User: What surface does this minibinder cover on its target, the McjB C-terminal domain-containing protein from Nostocales?

Target: MNNNNIDYLITILQQRAELFTKTNKNPDFLYKSVDSLVLAYGQPFTKQIKSPFKGEPKSCFKNCYQALYDFSKLNYCEGFAISNLGIPIIHAWLVNDNLEVIDPTWTGDRFQNCAYFGIVFTEDFVLEMTEKTEKYGILESDYLMDYQLQRQGFPPHALRTFNR

Starting binder: NKKKKKKKLIFLILLFRFIYLLSLILLALHPSPEVQHFANRLQNEMFDKIFDKAEETDDEDVEEVFEEVREQ

A model of the two together, with the target as the first chain:
Amino acid sequence: MNNNNIDYLITILQQRAELFTKTNKNPDFLYKSVDSLVLAYGQPFTKQIKSPFKGEPKSCFKNCYQALYDFSKLNYCEGFAISNLGIPIIHAWLVNDNLEVIDPTWTGDRFQNCAYFGIVFTEDFVLEMTEKTEKYGILESDYLMDYQLQRQGFPPHALRTFNR
Amino acid sequence: NKKKKKKKLIFLILLFRFIYLLSLILLALHPSPEVQHFANRLQNEMFDKIFDKAEETDDEDVEEVFEEVREQ
């Protein structure tokens, strides 16, 4: 059941976040782990549709960044995804206005029933961070900013909000 | 051959699980954002190797491998 996979992912993230909060005592970090940061700002995604294009393998951040130039209705997400292999992976995907996941990197029938938990970013923030770090991947590049995002969290303009 | 490809895919998945377990132990003993960053990057790289190997392997064999490792 799709609910089992997303519930499993959330449970793993919560358990890892608790572990790192107990073991990482650095007072300079508001978020003691990437797991804590993603849990604080992210949301689950329970719907997925087939990607209308296939990006290059191994390039999830680049694939999703480049899609913003071609698809004005898609939004950039980063967070954790879990496949049938059962280990959470930092990953990027897209969502449409219906919050349906489009994953141009993990394509094909082999990795169906993935679950996604992550942050929907504004296009302006994605472009700003990519220019600042010269790397694809916002969470992956936090180390280049001395972990500013884990230390302080995201500014409000980073987060894409949807009307209900 | 077909049997060698299945054995390599199984090996990569078991290694992926082993490295993940080691990374959790390491972070429990040495909790730093630098260690977590490189552990996450290593997990991505290992997953990408599994993805590549699965693309080289027949769909029926990949399904058999996933079922076999799921039971372990």

Model: It covers hydrophobic target residues around Leu85, Ile87, Ile89, Trp106 and Phe111, with positively charged Lys58 and Arg110 nearby, and extends toward Phe20, Phe29 and Tyr147. The binder has three helices, and the second makes most of the contacts. All structures and binding effects here are computed, not measured.

User: Each round mutates the best design so far. What do Asp48Gln and Phe66Gln do?

Model: The pair is predicted to bind far worse. In the binder's third helix, Phe66 rests against target Asn84, Leu85, Arg110 and Phe111, whereas glutamine offers only a hydrogen bond to Asn84. Gln48 still touches target Lys58 but lacks the complementary charge. Either loss could matter.

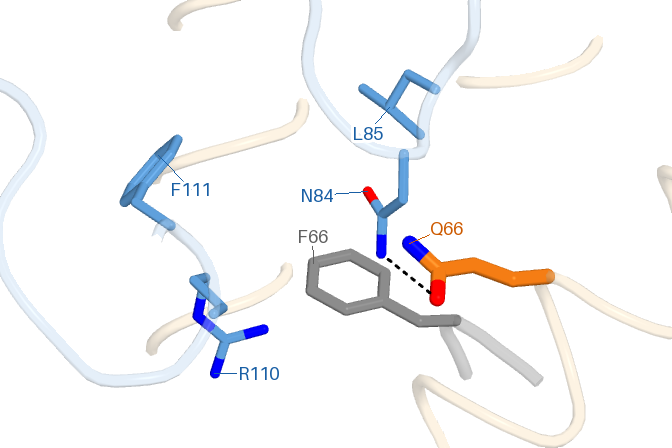
Phe66Gln near target Asn84, Leu85, Arg110 and Phe111, with the old side chain gray, the new one orange and target residues blue. The close-ups each come from a single predicted structure, whose polar contacts are dashed; the description keeps to bonds found in a majority of the models.

User: What about Asn40Gln with Val62Ile?

Model: Predicted binding is essentially unchanged, so neither is kept. Gln40, in the second helix, preserves the contact with target Ile90. The larger Ile62 meets target Arg110 more fully, without evident benefit.

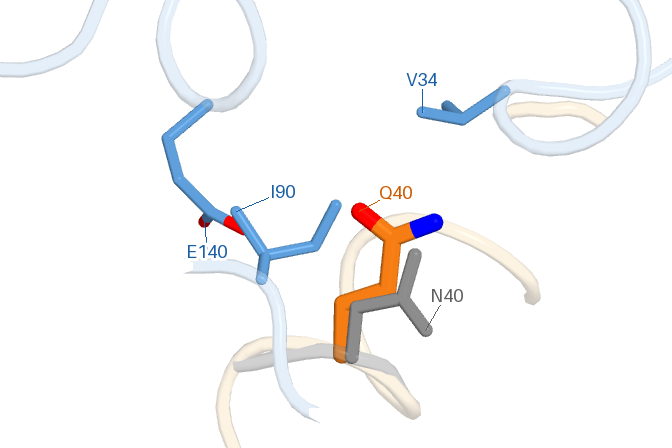
Asn40Gln beside target Val34, Ile90 and Glu140.

User: And His37Lys with Glu55Gln?

Model: This design comes out far behind in the prediction. Binder His37 lies against target Glu140 and Tyr143, but lysine retains only Tyr143, despite a charge that might suit Glu140. Uncharged Gln55 gives up the salt bridge to target Arg110. Both ring packing and charge pairing may count.

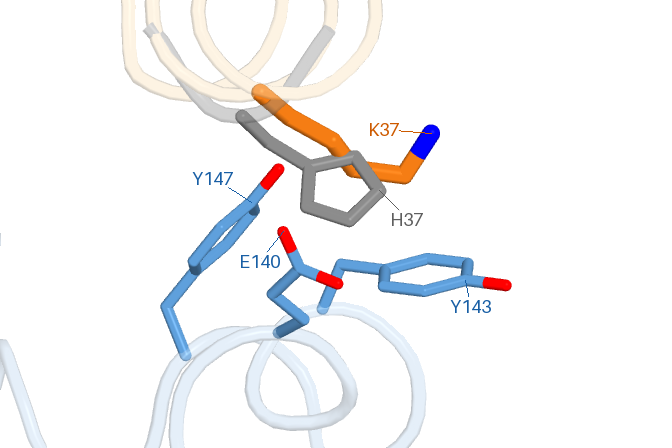
His37Lys with target Glu140, Tyr143 and Tyr147.

User: How do Leu24Ile and Ala28Val fare?

Model: They are expected to enhance affinity, and both carry forward. In the first helix, Val28 settles against target Leu19, which alanine hardly reaches, while Ile24 loosens the contact with target Arg16. The added hydrophobic contact is a plausible cause, though neither mutation appears alone.

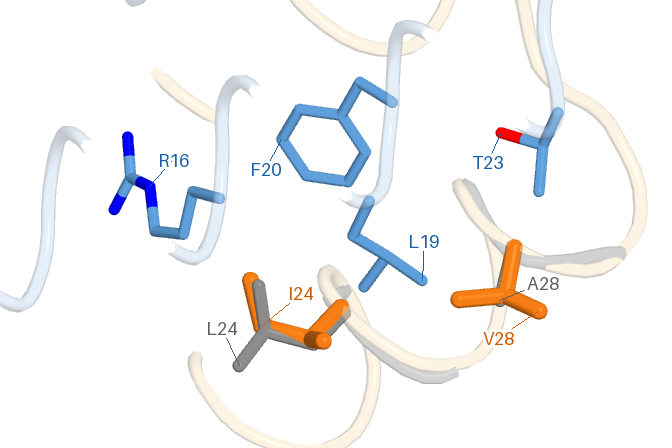
Leu24Ile and Ala28Val facing target Arg16, Leu19, Phe20 and Thr23.

User: What happens with Tyr20Trp and Phe47Ile?

Model: Predicted binding is reduced. Binder Trp20 adds contacts with target Ile12 and Pro88 but loses tyrosine's hydrogen bond to Arg16. In the second helix, Ile47 keeps target Leu85, Ile89 and Trp106 but no longer reaches Phe111, suggesting that this patch suits a larger, aromatic side chain.

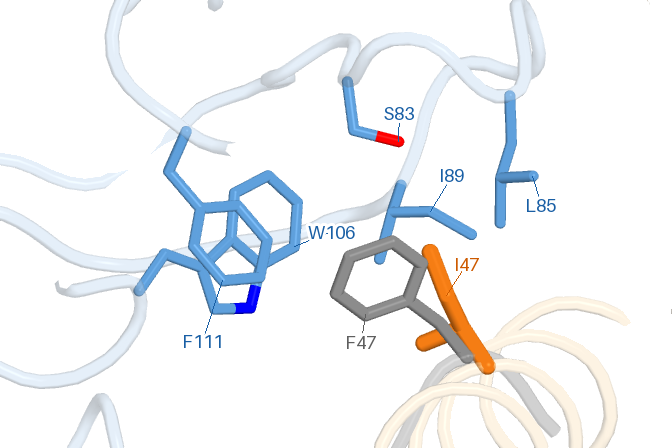
Phe47Ile among target Ser83, Leu85, Ile89, Trp106 and Phe111.

User: What about Ile13Asn and Pro33His?

Model: Together they are predicted to be strongly deleterious. Polar Asn13 largely loses the binder's contact there with target Leu85. His33 adds hydrogen bonds to target Asn24, Gln150 and nearby backbone, but these don't rescue the design. Proline may be useful for shaping the start of the second helix.

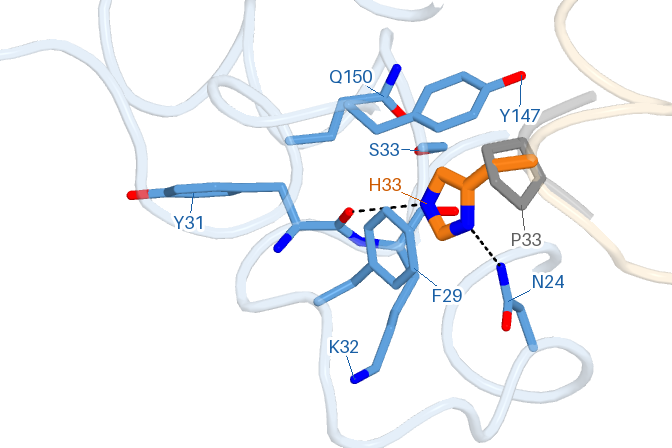
Pro33His near target Asn24, Phe29, Tyr31, Lys32, Tyr147 and Gln150.

User: And Gln43Ala with Thr57Asp?

Model: The pair comes out behind in the prediction. Binder position 43 only grazes the target either way. In the loop before the third helix, Asp57 loses the backbone hydrogen bond to target Arg110. Since every residue has that backbone, a shift in the loop may be responsible.

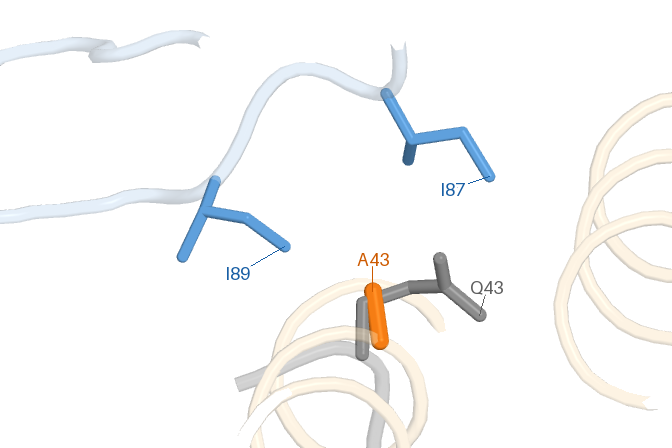
Gln43Ala beside target Ile87 and Ile89.

User: What do Gln43Ile and Arg70Asp do?

Model: They are expected to reduce affinity. Binder Ile43 merely brushes target Ile87, Pro88 and Ile89, and position 70 has no stable contact before or after. Some packing on target Ile89, Trp106 and Phe111 disappears elsewhere, but the mutated residues' own contacts don't explain the result.

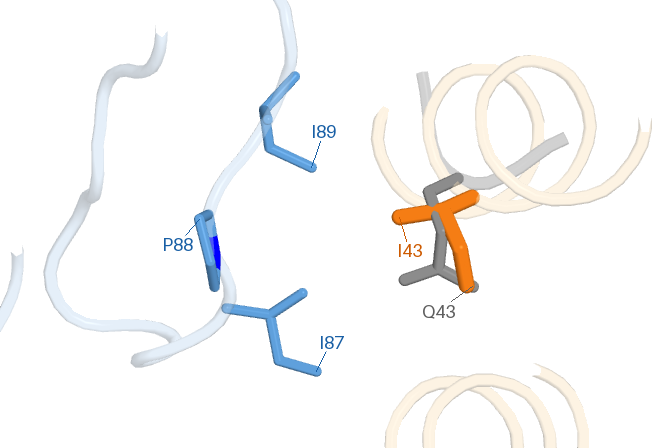
Ile43 replacing Gln43 near target Ile87, Pro88 and Ile89.

User: How about Asn40Thr and Asp52His?

Model: This version is predicted to bind worse. Binder Thr40 still meets target Ile90, but His52 loses aspartate's salt bridge to target Lys58. That is the clearer loss, although threonine's branching may also suit the helix poorly.

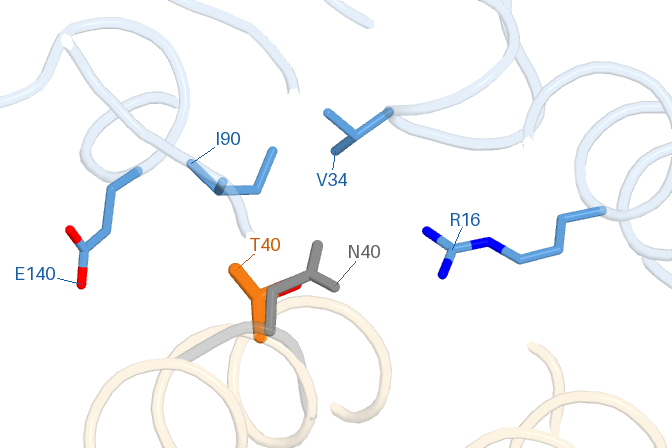
Asn40Thr with target Arg16, Val34, Ile90 and Glu140.

User: And Pro33Leu with Asp52Phe?

Model: Predicted binding is reduced. Binder Leu33 touches target Phe29 and Tyr147 as proline does, but neighboring binder residues lose contacts. Phe52 lies against target Lys58 without pairing with its charge, so packing may be a poor substitute for the salt bridge.

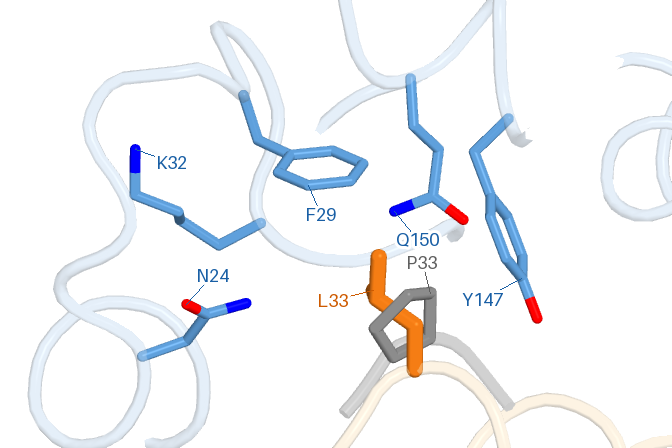
Pro33Leu near target Asn24, Phe29, Lys32, Tyr147 and Gln150.

User: What about Ile13Val and Phe16Asn?

Model: They are predicted to be roughly neutral and aren't kept. Both first-helix positions lose most of their contact with the target's Leu85, Ile87 and Ile89 patch. Binder Phe51 gains contact with Leu85 and might compensate, but the first-helix packing may simply be dispensable.

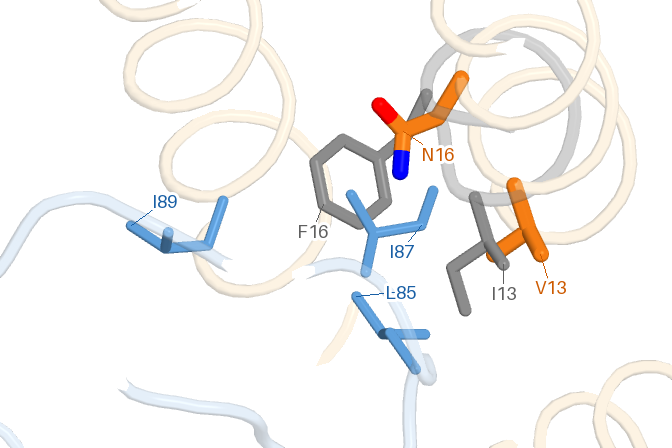
Phe16Asn and Ile13Val facing target Leu85, Ile87 and Ile89.

User: How do Gln36Glu and Asp59Leu fare?

Model: This design comes out ahead in the prediction and becomes the best design so far. Binder Glu36 keeps the hydrogen bond to target Val34's backbone and gains one to Gln150, though it now sits near like-charged Asp35. Leu59 trades a salt bridge with target Arg110 for packing against Asp109 and Arg110. Arginine's long stem can accommodate a hydrophobic neighbor, but either mutation could supply the gain.

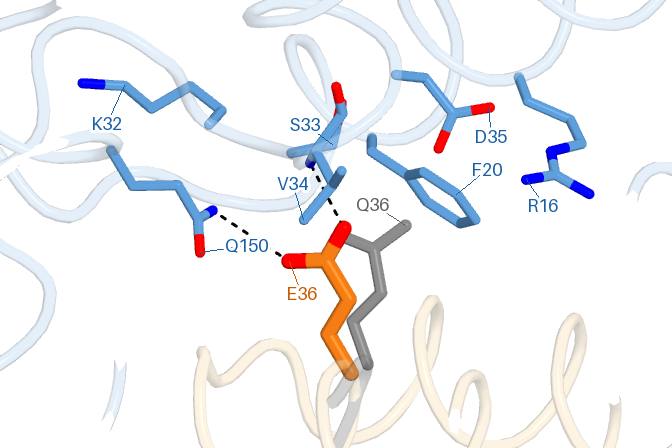
Gln36Glu among target Ser33, Val34, Asp35 and Gln150.

User: What happens with Asn40Val and Leu59Ala?

Model: The pair is expected to reduce affinity. Binder Ala59 appears too short to reach target Asp109 and Arg110. Val40 retains target Ile90, but binder Asn44 loses its hydrogen bond to that residue's backbone, so both mutations may contribute.

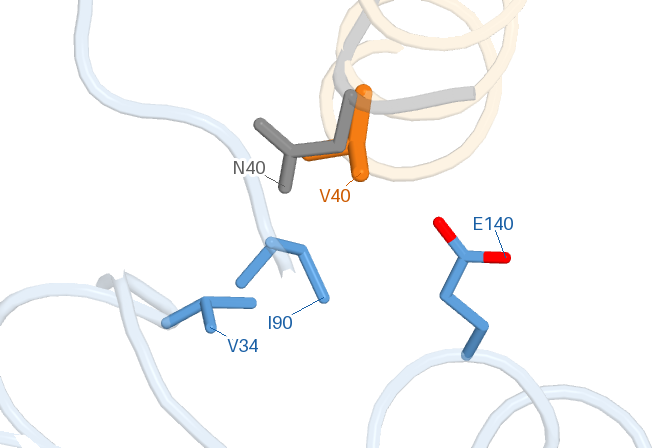
Asn40Val beside target Val34, Ile90 and Glu140.

User: And Phe16Tyr with Arg41Phe?

Model: Predicted binding is sharply reduced. Binder Tyr16 keeps target Leu85 and Ile87 but loses Ile89. Phe41 drops arginine's salt bridge to target Glu140, along with its proximity to like-charged Lys135. Since position 16 tolerates asparagine in an earlier round, the salt bridge is the likelier cause, though tyrosine could bring its own penalty.

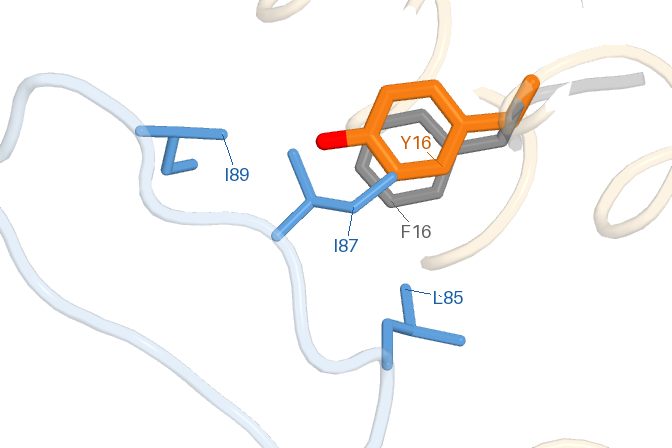
Phe16Tyr against target Leu85, Ile87 and Ile89.

User: What do Pro31Arg and Gln43Leu do?

Model: Predicted binding is about unchanged, and neither is kept. In the binder's first loop, Arg31 gives up target Thr23, reaches Phe20 and Ser33, and hydrogen-bonds to Lys32's backbone. Leu43 scarcely meets target Ile89. More contacts bring no apparent gain here.

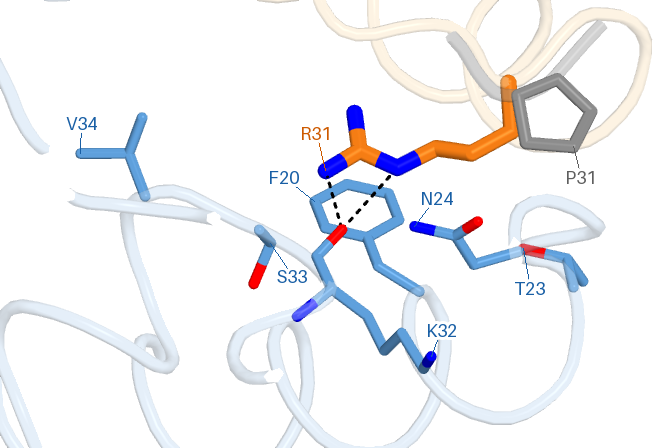
Pro31Arg near target Phe20, Thr23, Asn24, Lys32 and Ser33.

User: How about Pro33Glu and Phe47Ala?

Model: They are predicted to bind much worse. Binder Ala47 retains only target Ile89, losing Ser83, Leu85, Trp106 and Phe111 and probably leaving a hydrophobic gap. Glu33 adds hydrogen bonds to target Asn24 and Tyr147, but removing proline could also carry a cost.

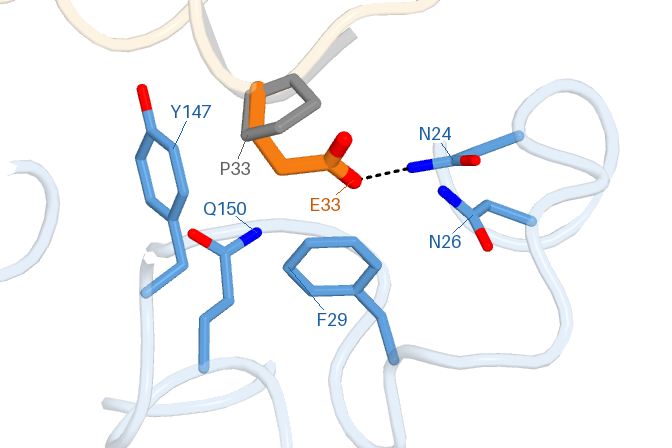
Pro33Glu with target Asn24, Asn26, Phe29, Tyr147 and Gln150.

User: And Arg17Ile with Ile24Val?

Model: The combination is predicted to be deleterious. Binder Ile17 largely loses the contact that arginine's longer chain makes with target Ile87. Val24 gains contact with target Phe20, apparently too little to compensate.

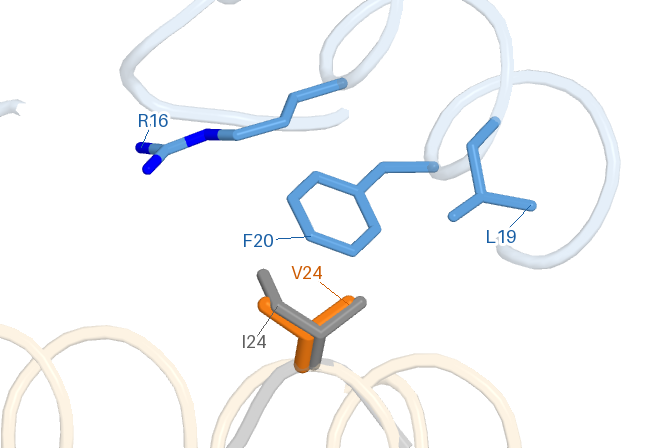
Ile24Val facing target Arg16, Leu19 and Phe20.

User: Which design is best overall?

Model: The one carrying Leu24Ile, Ala28Val, Gln36Glu and Asp59Leu. It is predicted to bind better than the starting binder, with a confidently modelled interface.

Final binder: NKKKKKKKLIFLILLFRFIYLLSIILLVLHPSPEVEHFANRLQNEMFDKIFDKAEETDLEDVEEVFEEVREQ

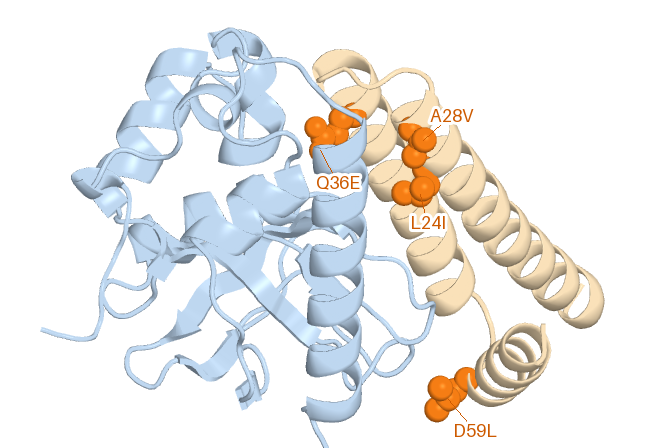
The final complex, with the target pale blue, the binder pale orange and the mutated side chains as orange spheres.

User: So what does this target want from a binder?

Model: The mutations all come in pairs, so individual preferences are inferences. The predictions favor large aromatic side chains at binder positions 47 and 66, covering the target's Leu85 and Phe111 patch. Around it, they favor Asp52 for target Lys58, Arg41 and His37 for target Glu140, and Glu55 and Thr57 near target Arg110.

The predicted gains come with binder Ile24 and Val28 near target Leu19, and with Glu36 reaching target Gln150 while Leu59 lies against target Asp109 and Arg110. Proline is favored at binder position 33, whereas positions 16 and 31 appear to tolerate some very different side chains.

The predictions argue against shrinking binder Phe47 or Leu59, making position 66 polar, placing threonine or valine at 40, or removing the salt bridges to target Lys58 and Glu140. Extra hydrogen bonds alone don't reliably improve predicted binding.